# Single-residue replacements in a minibinder against RecR

The starting design is a helical minibinder of 78 residues with no reliably predicted position on its target, the Toprim domain of recombination protein RecR from Rickettsia conorii. All structures and binding outcomes described here are computed, not measured.

Target sequence: SIIAIVETVAELWAMERSGNFKGLYHVLGHNLSATSRQNPSILRLPELLTRCFAENIKEVIIATNSTLEGQTTAYFITEYLKEHPAKISRLASGIP

Starting design: SAIIRRHYRALERIIARFVRESGDLETTRRAARTILAIFDAELDDARVHRKMREYRRALERVRSADEVLEAYRRIFGQ

The two are predicted to dock like this:
């Protein structure tokens, strides 16, 4: 199975409308540049890692935006998932 | 817990990567500030938040990309 990581529900729907992706989604919820100290873990990475093992995920596609913040998020997710054997790929602009 | 230590190690490697690949102070400083936002989002621990405030202050005074990493290591203590 394949999981695509997107930043918002709107980006999930944009990817669905493209018709090119038939995998699962992990929605991050918030842009990391925000100062949202009251939010629970908005990246939900422990949930992502658990799901990767439970669903036997073979590939994780990181579709965060191409800003420095989006690239930093992609690097963090890559390092966080390093212990899981899934292939990690990055979309160049986030949404095709 | 093990989750907090995993975050510290992962973020150290990310900063080190920016130092190696960019070497640019402002790029590395911006990446470090984004990492602080990740800590805020992922960890709700008073000790972690105290270290984050200290690191944020240190980032204002760093003079090189290497110093961004050095300050991280000093404050988050590996």
């Amino acid at each position: 199975s394949i999981i695509a990581i997107v930043e918002t529900v709107a980006e999930l729907w944009a990817m669905e409308r493209s018709g090119n992706f038939k995998g699962l989604y992990h929605v991050l919820g918030h842009n990391l540049s925000a100062t949202s100290r009251q939010n629970p873990s908005i990246l939900r990475l422990p949930e992502l890692l658990t799901r990767c093992f439970a669903e036997n995920i073979k590939e994780v596609i990181i579709a965060t935006n191409s800003t420095l913040e989006g690239q930093t998020t992609a690097y963090f997710i890559t390092e966080y998932l390093k212990e899981h054997p899934a292939k990690i790929s990055r979309l160049a602009s986030g949404i095709p | 817990s093990a989750i907090i230590r995993r975050h510290y190690r992962a973020l150290e490697r990310i900063i080190a990567r920016f130092v190696r690949e960019s070497g640019d102070l402002e790029t590395t400083r911006r990446a470090a500030r984004t990492i602080l936002a990740i800590f805020d989002a992922e960890l709700d621990d008073a000790r972690v938040h105290r270290k984050m405030r200290e690191y944020r202050r240190a980032l204002e005074r760093v003079r090189s990309a290497d110093e961004v990493l050095e300050a991280y290591r000093r404050i988050f203590g590996q």

## F18V

The first variant replaces Phe18, in helix 1 of the binder, with the smaller valine. Because the starting pose is uncertain, Phe18 has no assignable contacts. F18V has a neutral influence on predicted binding, and both designs fare equally poorly. The variant cannot be placed reliably either, so it says little about this position. The starting design is retained.

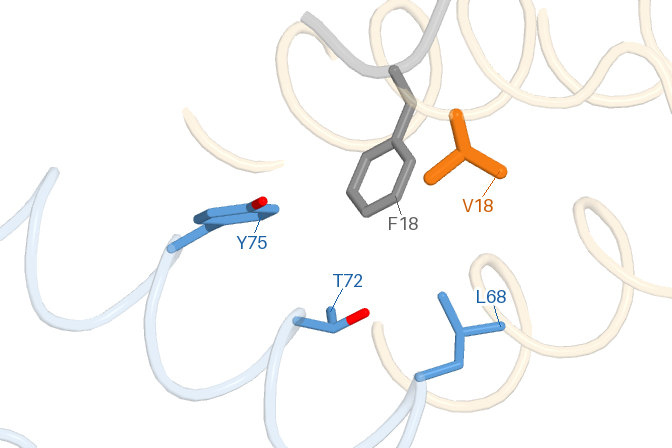
F18V near target Leu68, Thr72 and Tyr75, with the old side chain in gray, the new one in orange and target residues in blue. Here and below, any dashes link polar atoms that lie close in one sampled model; some don't hold up in repeat predictions, and the text doesn't count them.

## L11A

Binder Leu11, also in helix 1 and also without assignable contacts, is shortened to alanine. The predicted effect on binding is strongly favorable. The binder now adopts a defined pose in which Ala11 only grazes target Phe76. Since alanine contributes so little contact itself, the likely benefit is the removal of bulk that keeps the helix from settling against the target. L11A is carried forward as the best design so far.

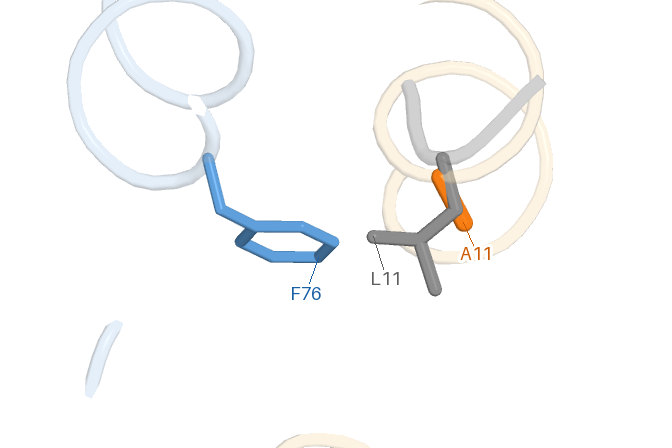
L11A beside target Phe76.

## I3D

Binder Ile3, near the start of helix 1, rests against target Pro46. With aspartate in its place, the design is predicted to bind more loosely than the best design so far. Asp3 forms a hydrogen bond to target Tyr80 but gives up the proline contact. Elsewhere, binder Ile35 and Ile38 gain packing, while binder Phe18 leaves target Thr72 and binder Thr27 leaves target Leu68. A hydrogen bond from a charged group apparently does not repay the loss of nonpolar packing on the proline ring.

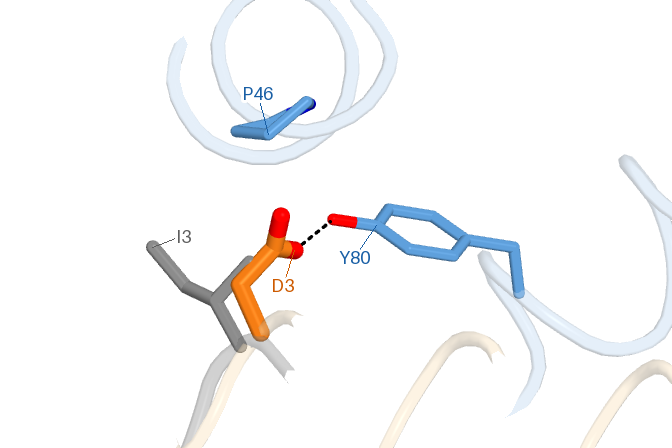
I3D with target Pro46 and Tyr80.

## I3H

Histidine is the next replacement for Ile3, the binder's contact with target Pro46. Against the best design so far, this variant is modelled to bind more weakly. His3 still lies against Pro46, but binder Phe18 and Thr27 lose the same contacts as before, and helix 2 picks up target Leu32, Arg37 and Pro40. The flat, polar ring may reach the proline only at the cost of shifting the binder.

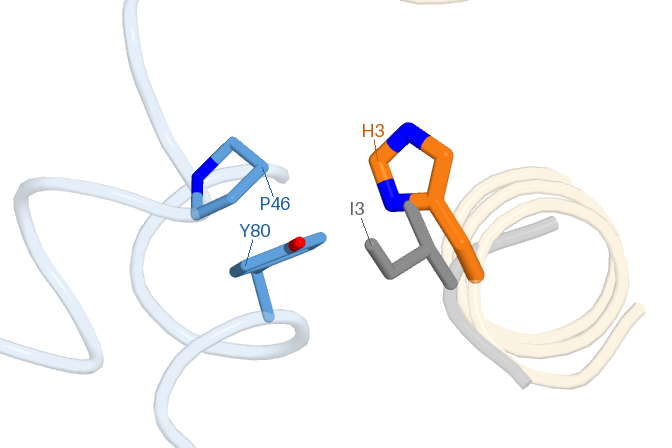
I3H with target Pro46 and Tyr80.

## T34G

Binder Thr34, in helix 2, sits against target Glu69 and Thr72, and glycine removes its side chain altogether. T34G strongly disfavors predicted binding. Gly34 makes only a glancing contact with target Leu32, and binder Ile3 and Phe18 come away from target Pro46 and Thr72, despite new contacts from binder Arg6 and Ile35. Glycine probably both leaves a gap in the interface and makes the helix less stable.

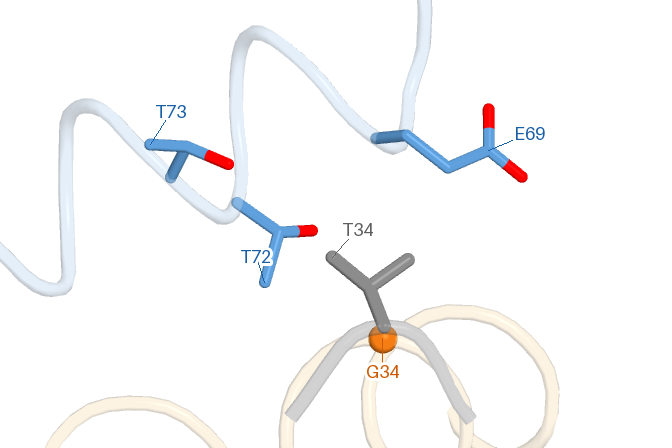
T34G with target Glu69, Thr72 and Thr73.

## A46P

Binder Ala46, in helix 3, has no consistent contact with the target and is replaced by proline. The computed effect on binding is essentially null. The new proline also makes no steady contact, although helix 2 trades some contacts with target Leu43 and Arg44 for others with Gln38, Thr72 and Phe76. Proline often disrupts helices, but this site away from the interface seems to tolerate it. The replacement is not kept.

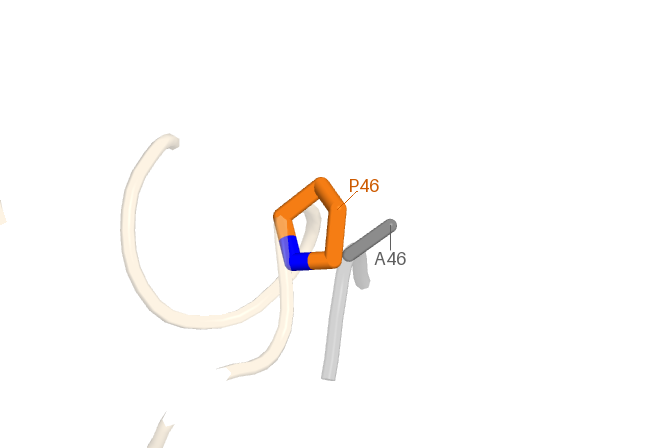
A46P, with no target residue close enough to be drawn.

## F39I

Binder Phe39, in helix 2, packs against target Phe76. Exchanging it for isoleucine gives a design expected to bind less tightly than the best design so far. Ile39 scarcely reaches Phe76. Binder Ile35 moves onto that ring, but binder Ile14 loses it, and binder Ile3 loses target Pro46. The shorter, branched side chain appears unable to supply the reach and broad face of phenylalanine.

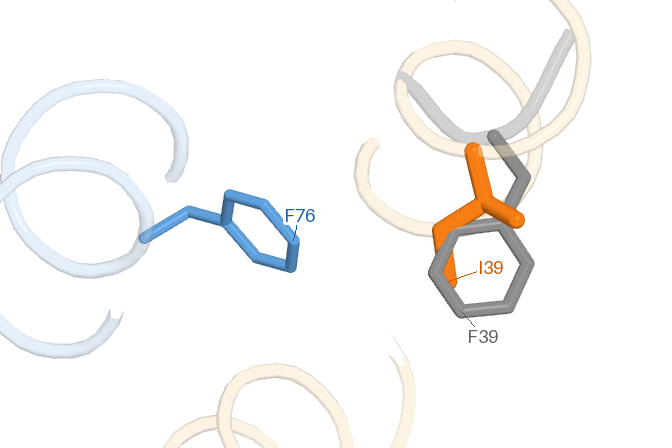
F39I beside target Phe76.

## I3W

This variant puts tryptophan in place of binder Ile3, which lies on target Pro46. Compared with the best design so far, its predicted binding is weaker. Trp3 only brushes target Pro46 and Tyr80. Binder Phe18 shifts from target Thr72 to Pro96, and binder Glu42 loses a hydrogen bond to the backbone of target Leu45. Together with the aspartate and histidine variants, this suggests that position 3 suits a compact aliphatic side chain better than a charged group or a ring.

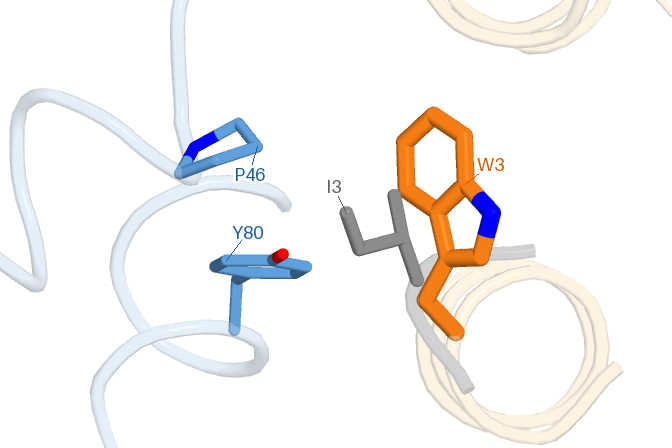
I3W with target Pro46 and Tyr80.

## E42D

Binder Glu42, in helix 2, touches target Leu43 and Leu45 and forms hydrogen bonds to the backbone of target Arg44 and Leu45. Aspartate keeps the charge on a side chain one methylene shorter. E42D favors predicted binding. Asp42 preserves the hydrogen bonds and nestles along the target from Leu43 through Pro46, where a loop runs into a helix. Backbone amides at the start of a helix are good partners for a carboxylate, and the shorter side chain may engage them with less loss of flexibility. L11A+E42D becomes the best design so far.

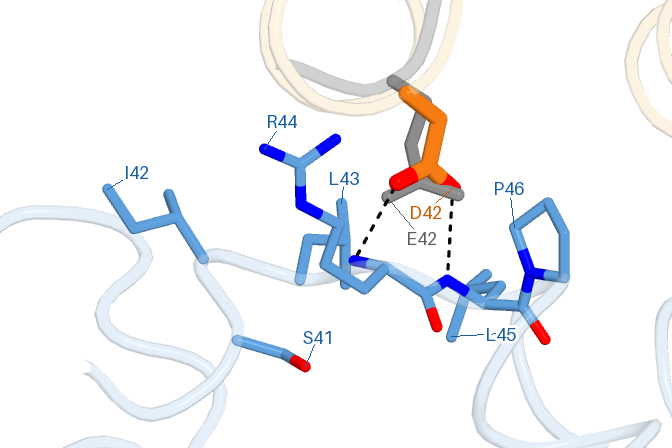
E42D along the target segment from Ser41 to Pro46.

## R17Y

Binder Arg17, in helix 1, lies against target Tyr75 and is replaced by tyrosine. The modelled effect on binding is unfavorable. Tyr17 keeps the contact with Tyr75, while binder Asp40 gains target His30 and binder Asp42 loses its packing against target Arg44. These small changes do not clearly explain the result.

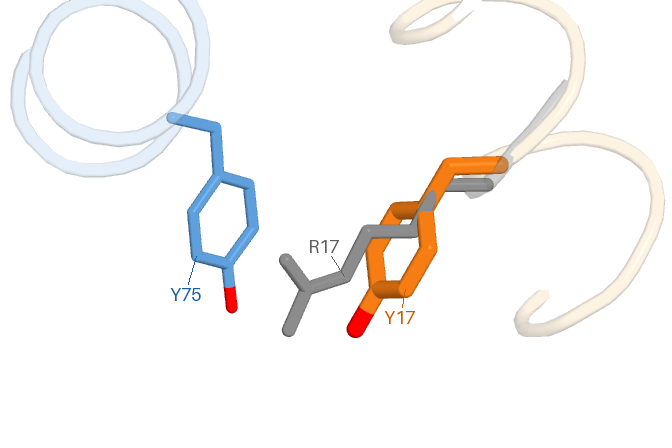
R17Y beside target Tyr75.

## A37R

Binder Ala37, in helix 2, makes marginal contact with target His30. With arginine here, the design is predicted to bind about as tightly as the best design so far. Arg37 forms a hydrogen bond to the backbone of target Leu32 and leans on target Thr35. The cost of ordering a long, flexible side chain may cancel what these contacts add. Alanine stays.

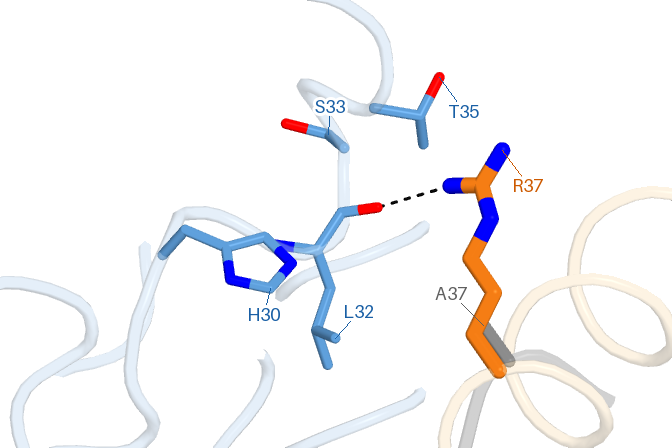
A37R with target His30, Leu32, Ser33 and Thr35.

## I14K

Lysine replaces binder Ile14, a helix 1 residue packed against target Tyr75, Phe76 and Glu79. Relative to the best design so far, the variant is computed to bind far more weakly. It no longer has a dependable pose, so Lys14 has no assignable contacts. Although Glu79 offers a nearby negative charge, the penalty for burying a charged amine against two aromatic rings probably dominates.

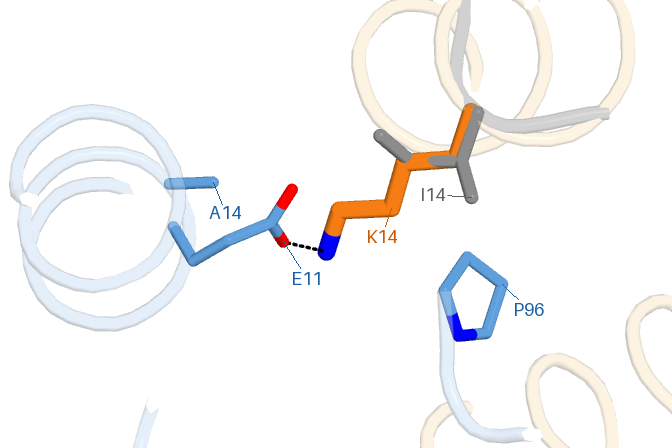
I14K, with the old binder laid onto the new pose and target Glu11, Ala14 and Pro96 drawn.

## T34K

Binder Thr34, which contacts target Glu69 and Thr72, is now replaced by lysine. T34K disfavors modelled binding. Lys34 touches the same two residues without forming a salt bridge to Glu69. Binder Ile35 takes over from Phe18 on target Thr72, and binder Arg9 pairs with target Glu83. Read alongside T34G, the result suggests a snug site that needs a side chain but accommodates a long one poorly.

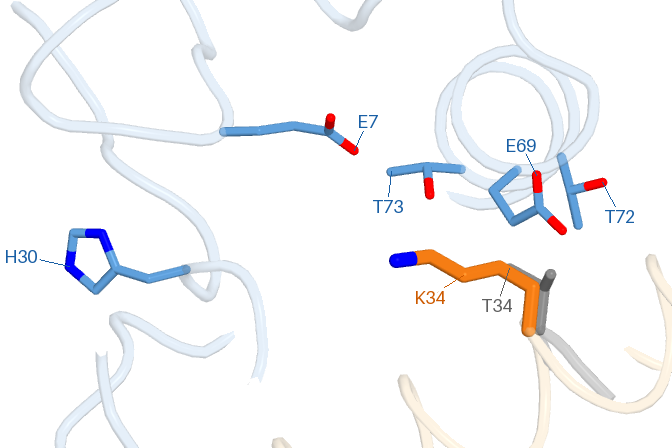
T34K with nearby target residues, including Glu69, Thr72 and Thr73.

## R6A

Binder Arg6, in helix 1, packs against target Leu49 and Tyr80, donates a hydrogen bond to the Tyr80 backbone and forms a salt bridge with target Glu83. Truncating it to alanine has an unfavorable predicted effect on binding. Ala6 retains only the packing on Tyr80. Arginine likely contributes through both its aliphatic stem and its charged tip, and a new salt bridge between binder Asp40 and target Arg37 does not appear to compensate.

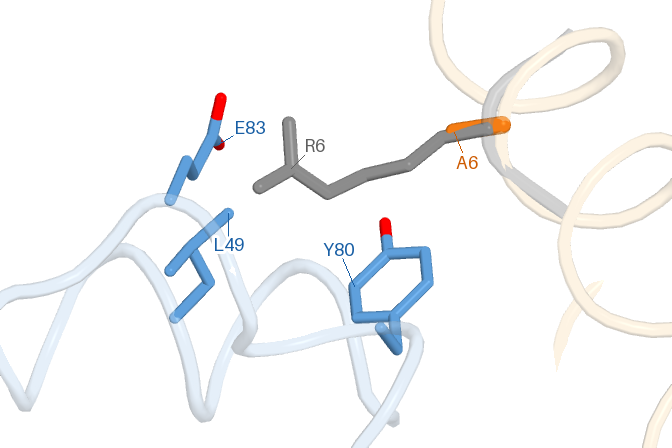
R6A with target Leu49, Tyr80 and Glu83.

## I14V

Binder Ile14, in contact with target Tyr75, Phe76 and Glu79, is trimmed by one carbon to valine. The resulting design is predicted to bind slightly more tightly than the best design so far. Val14 keeps both aromatic contacts and releases Glu79, while binder Arg9 gains a salt bridge with target Glu83. Unlike lysine, valine preserves the nonpolar character of the site, and its smaller size may let helix 1 sit a little more comfortably. L11A+I14V+E42D is carried forward.

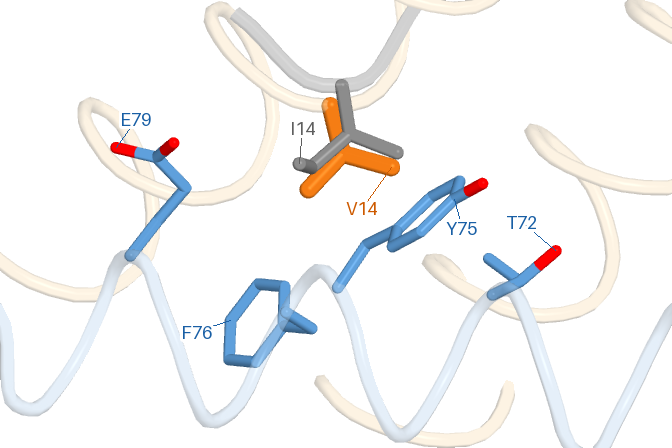
I14V with target Thr72, Tyr75, Phe76 and Glu79.

## D42V

Valine replaces binder Asp42, which in the current design rests on target Arg44 and forms hydrogen bonds to the backbone of Arg44 and Leu45. Set against the best design so far, the variant is expected to bind far more weakly. Val42 touches target Leu43, but its side chain cannot accept hydrogen bonds. In helix 1, binder Ile3 and His7 also lose target Pro46, and binder Arg6 loses target Leu49. The carboxylate, present in both glutamate and aspartate, therefore seems to anchor this whole end of the interface.

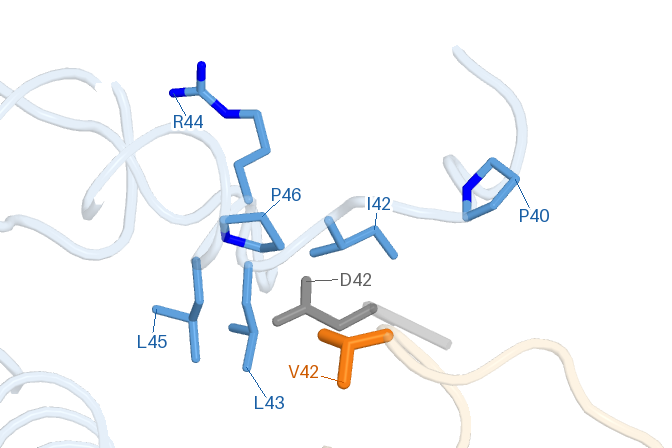
D42V with nearby target residues, including Leu43, Arg44, Leu45 and Pro46.

## R30E

Binder Arg30, in helix 2, lies against target Leu68 and forms a salt bridge with target Glu69. Glutamate reverses its charge. R30E has a roughly neutral influence on predicted binding. Glu30 keeps the Leu68 contact and loses the salt bridge, while binder Asp40 pairs with target Arg37 and binder Ala37 meets target Leu32. Either the original salt bridge contributes little, or the new contacts offset its loss. Arginine is retained.

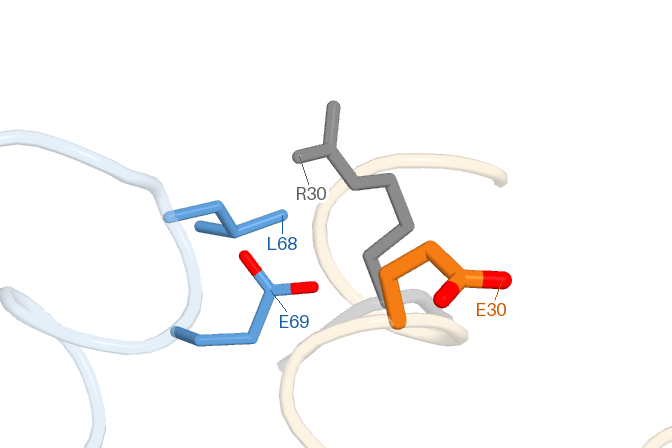
R30E with target Leu68 and Glu69.

## L11A+I14V+E42D and what the target favors

The best design overall is L11A+I14V+E42D. It has a confidently modelled interface and is predicted to bind far better than the starting design.

Final design: SAIIRRHYRAAERVIARFVRESGDLETTRRAARTILAIFDADLDDARVHRKMREYRRALERVRSADEVLEAYRRIFGQ

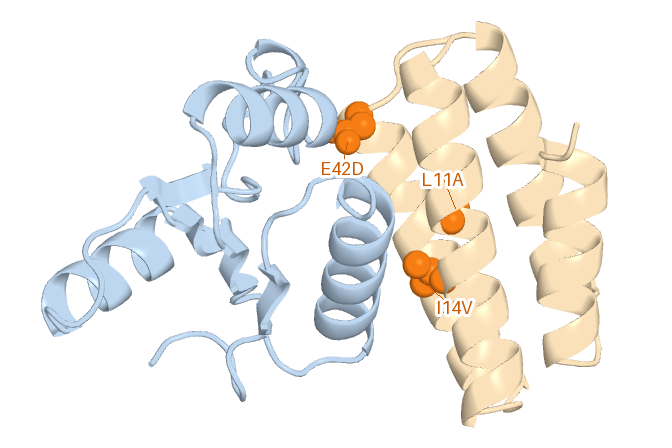
The whole final complex, with the target in pale blue, the binder in pale orange and the side chains that differ from the start as orange spheres.

The predictions favor a binder that lays helices 1 and 2 across the target surface formed by Thr72, Tyr75, Phe76 and Tyr80, using nonpolar side chains of closely matched size. Around target Phe76, this means alanine rather than leucine at binder position 11, valine or, nearly as good, isoleucine at 14, and phenylalanine rather than isoleucine at 39. Compact side chains are also preferred at binder position 3, where isoleucine covers target Pro46, and at 34, where threonine fits against target Glu69 and Thr72.

Two polar anchors are favored as well: a carboxylate at binder position 42, preferably aspartate, for the backbone of target Arg44 and Leu45, and arginine at binder position 6 for target Tyr80 and Glu83. Arginine also fares better than tyrosine at binder position 17, whereas positions 30, 37 and 46 tolerate the replacements tried. The features most costly to predicted binding, and so the ones to avoid, are leucine's bulk at position 11, a charged lysine at 14, glycine at 34 and loss of the carboxylate at 42.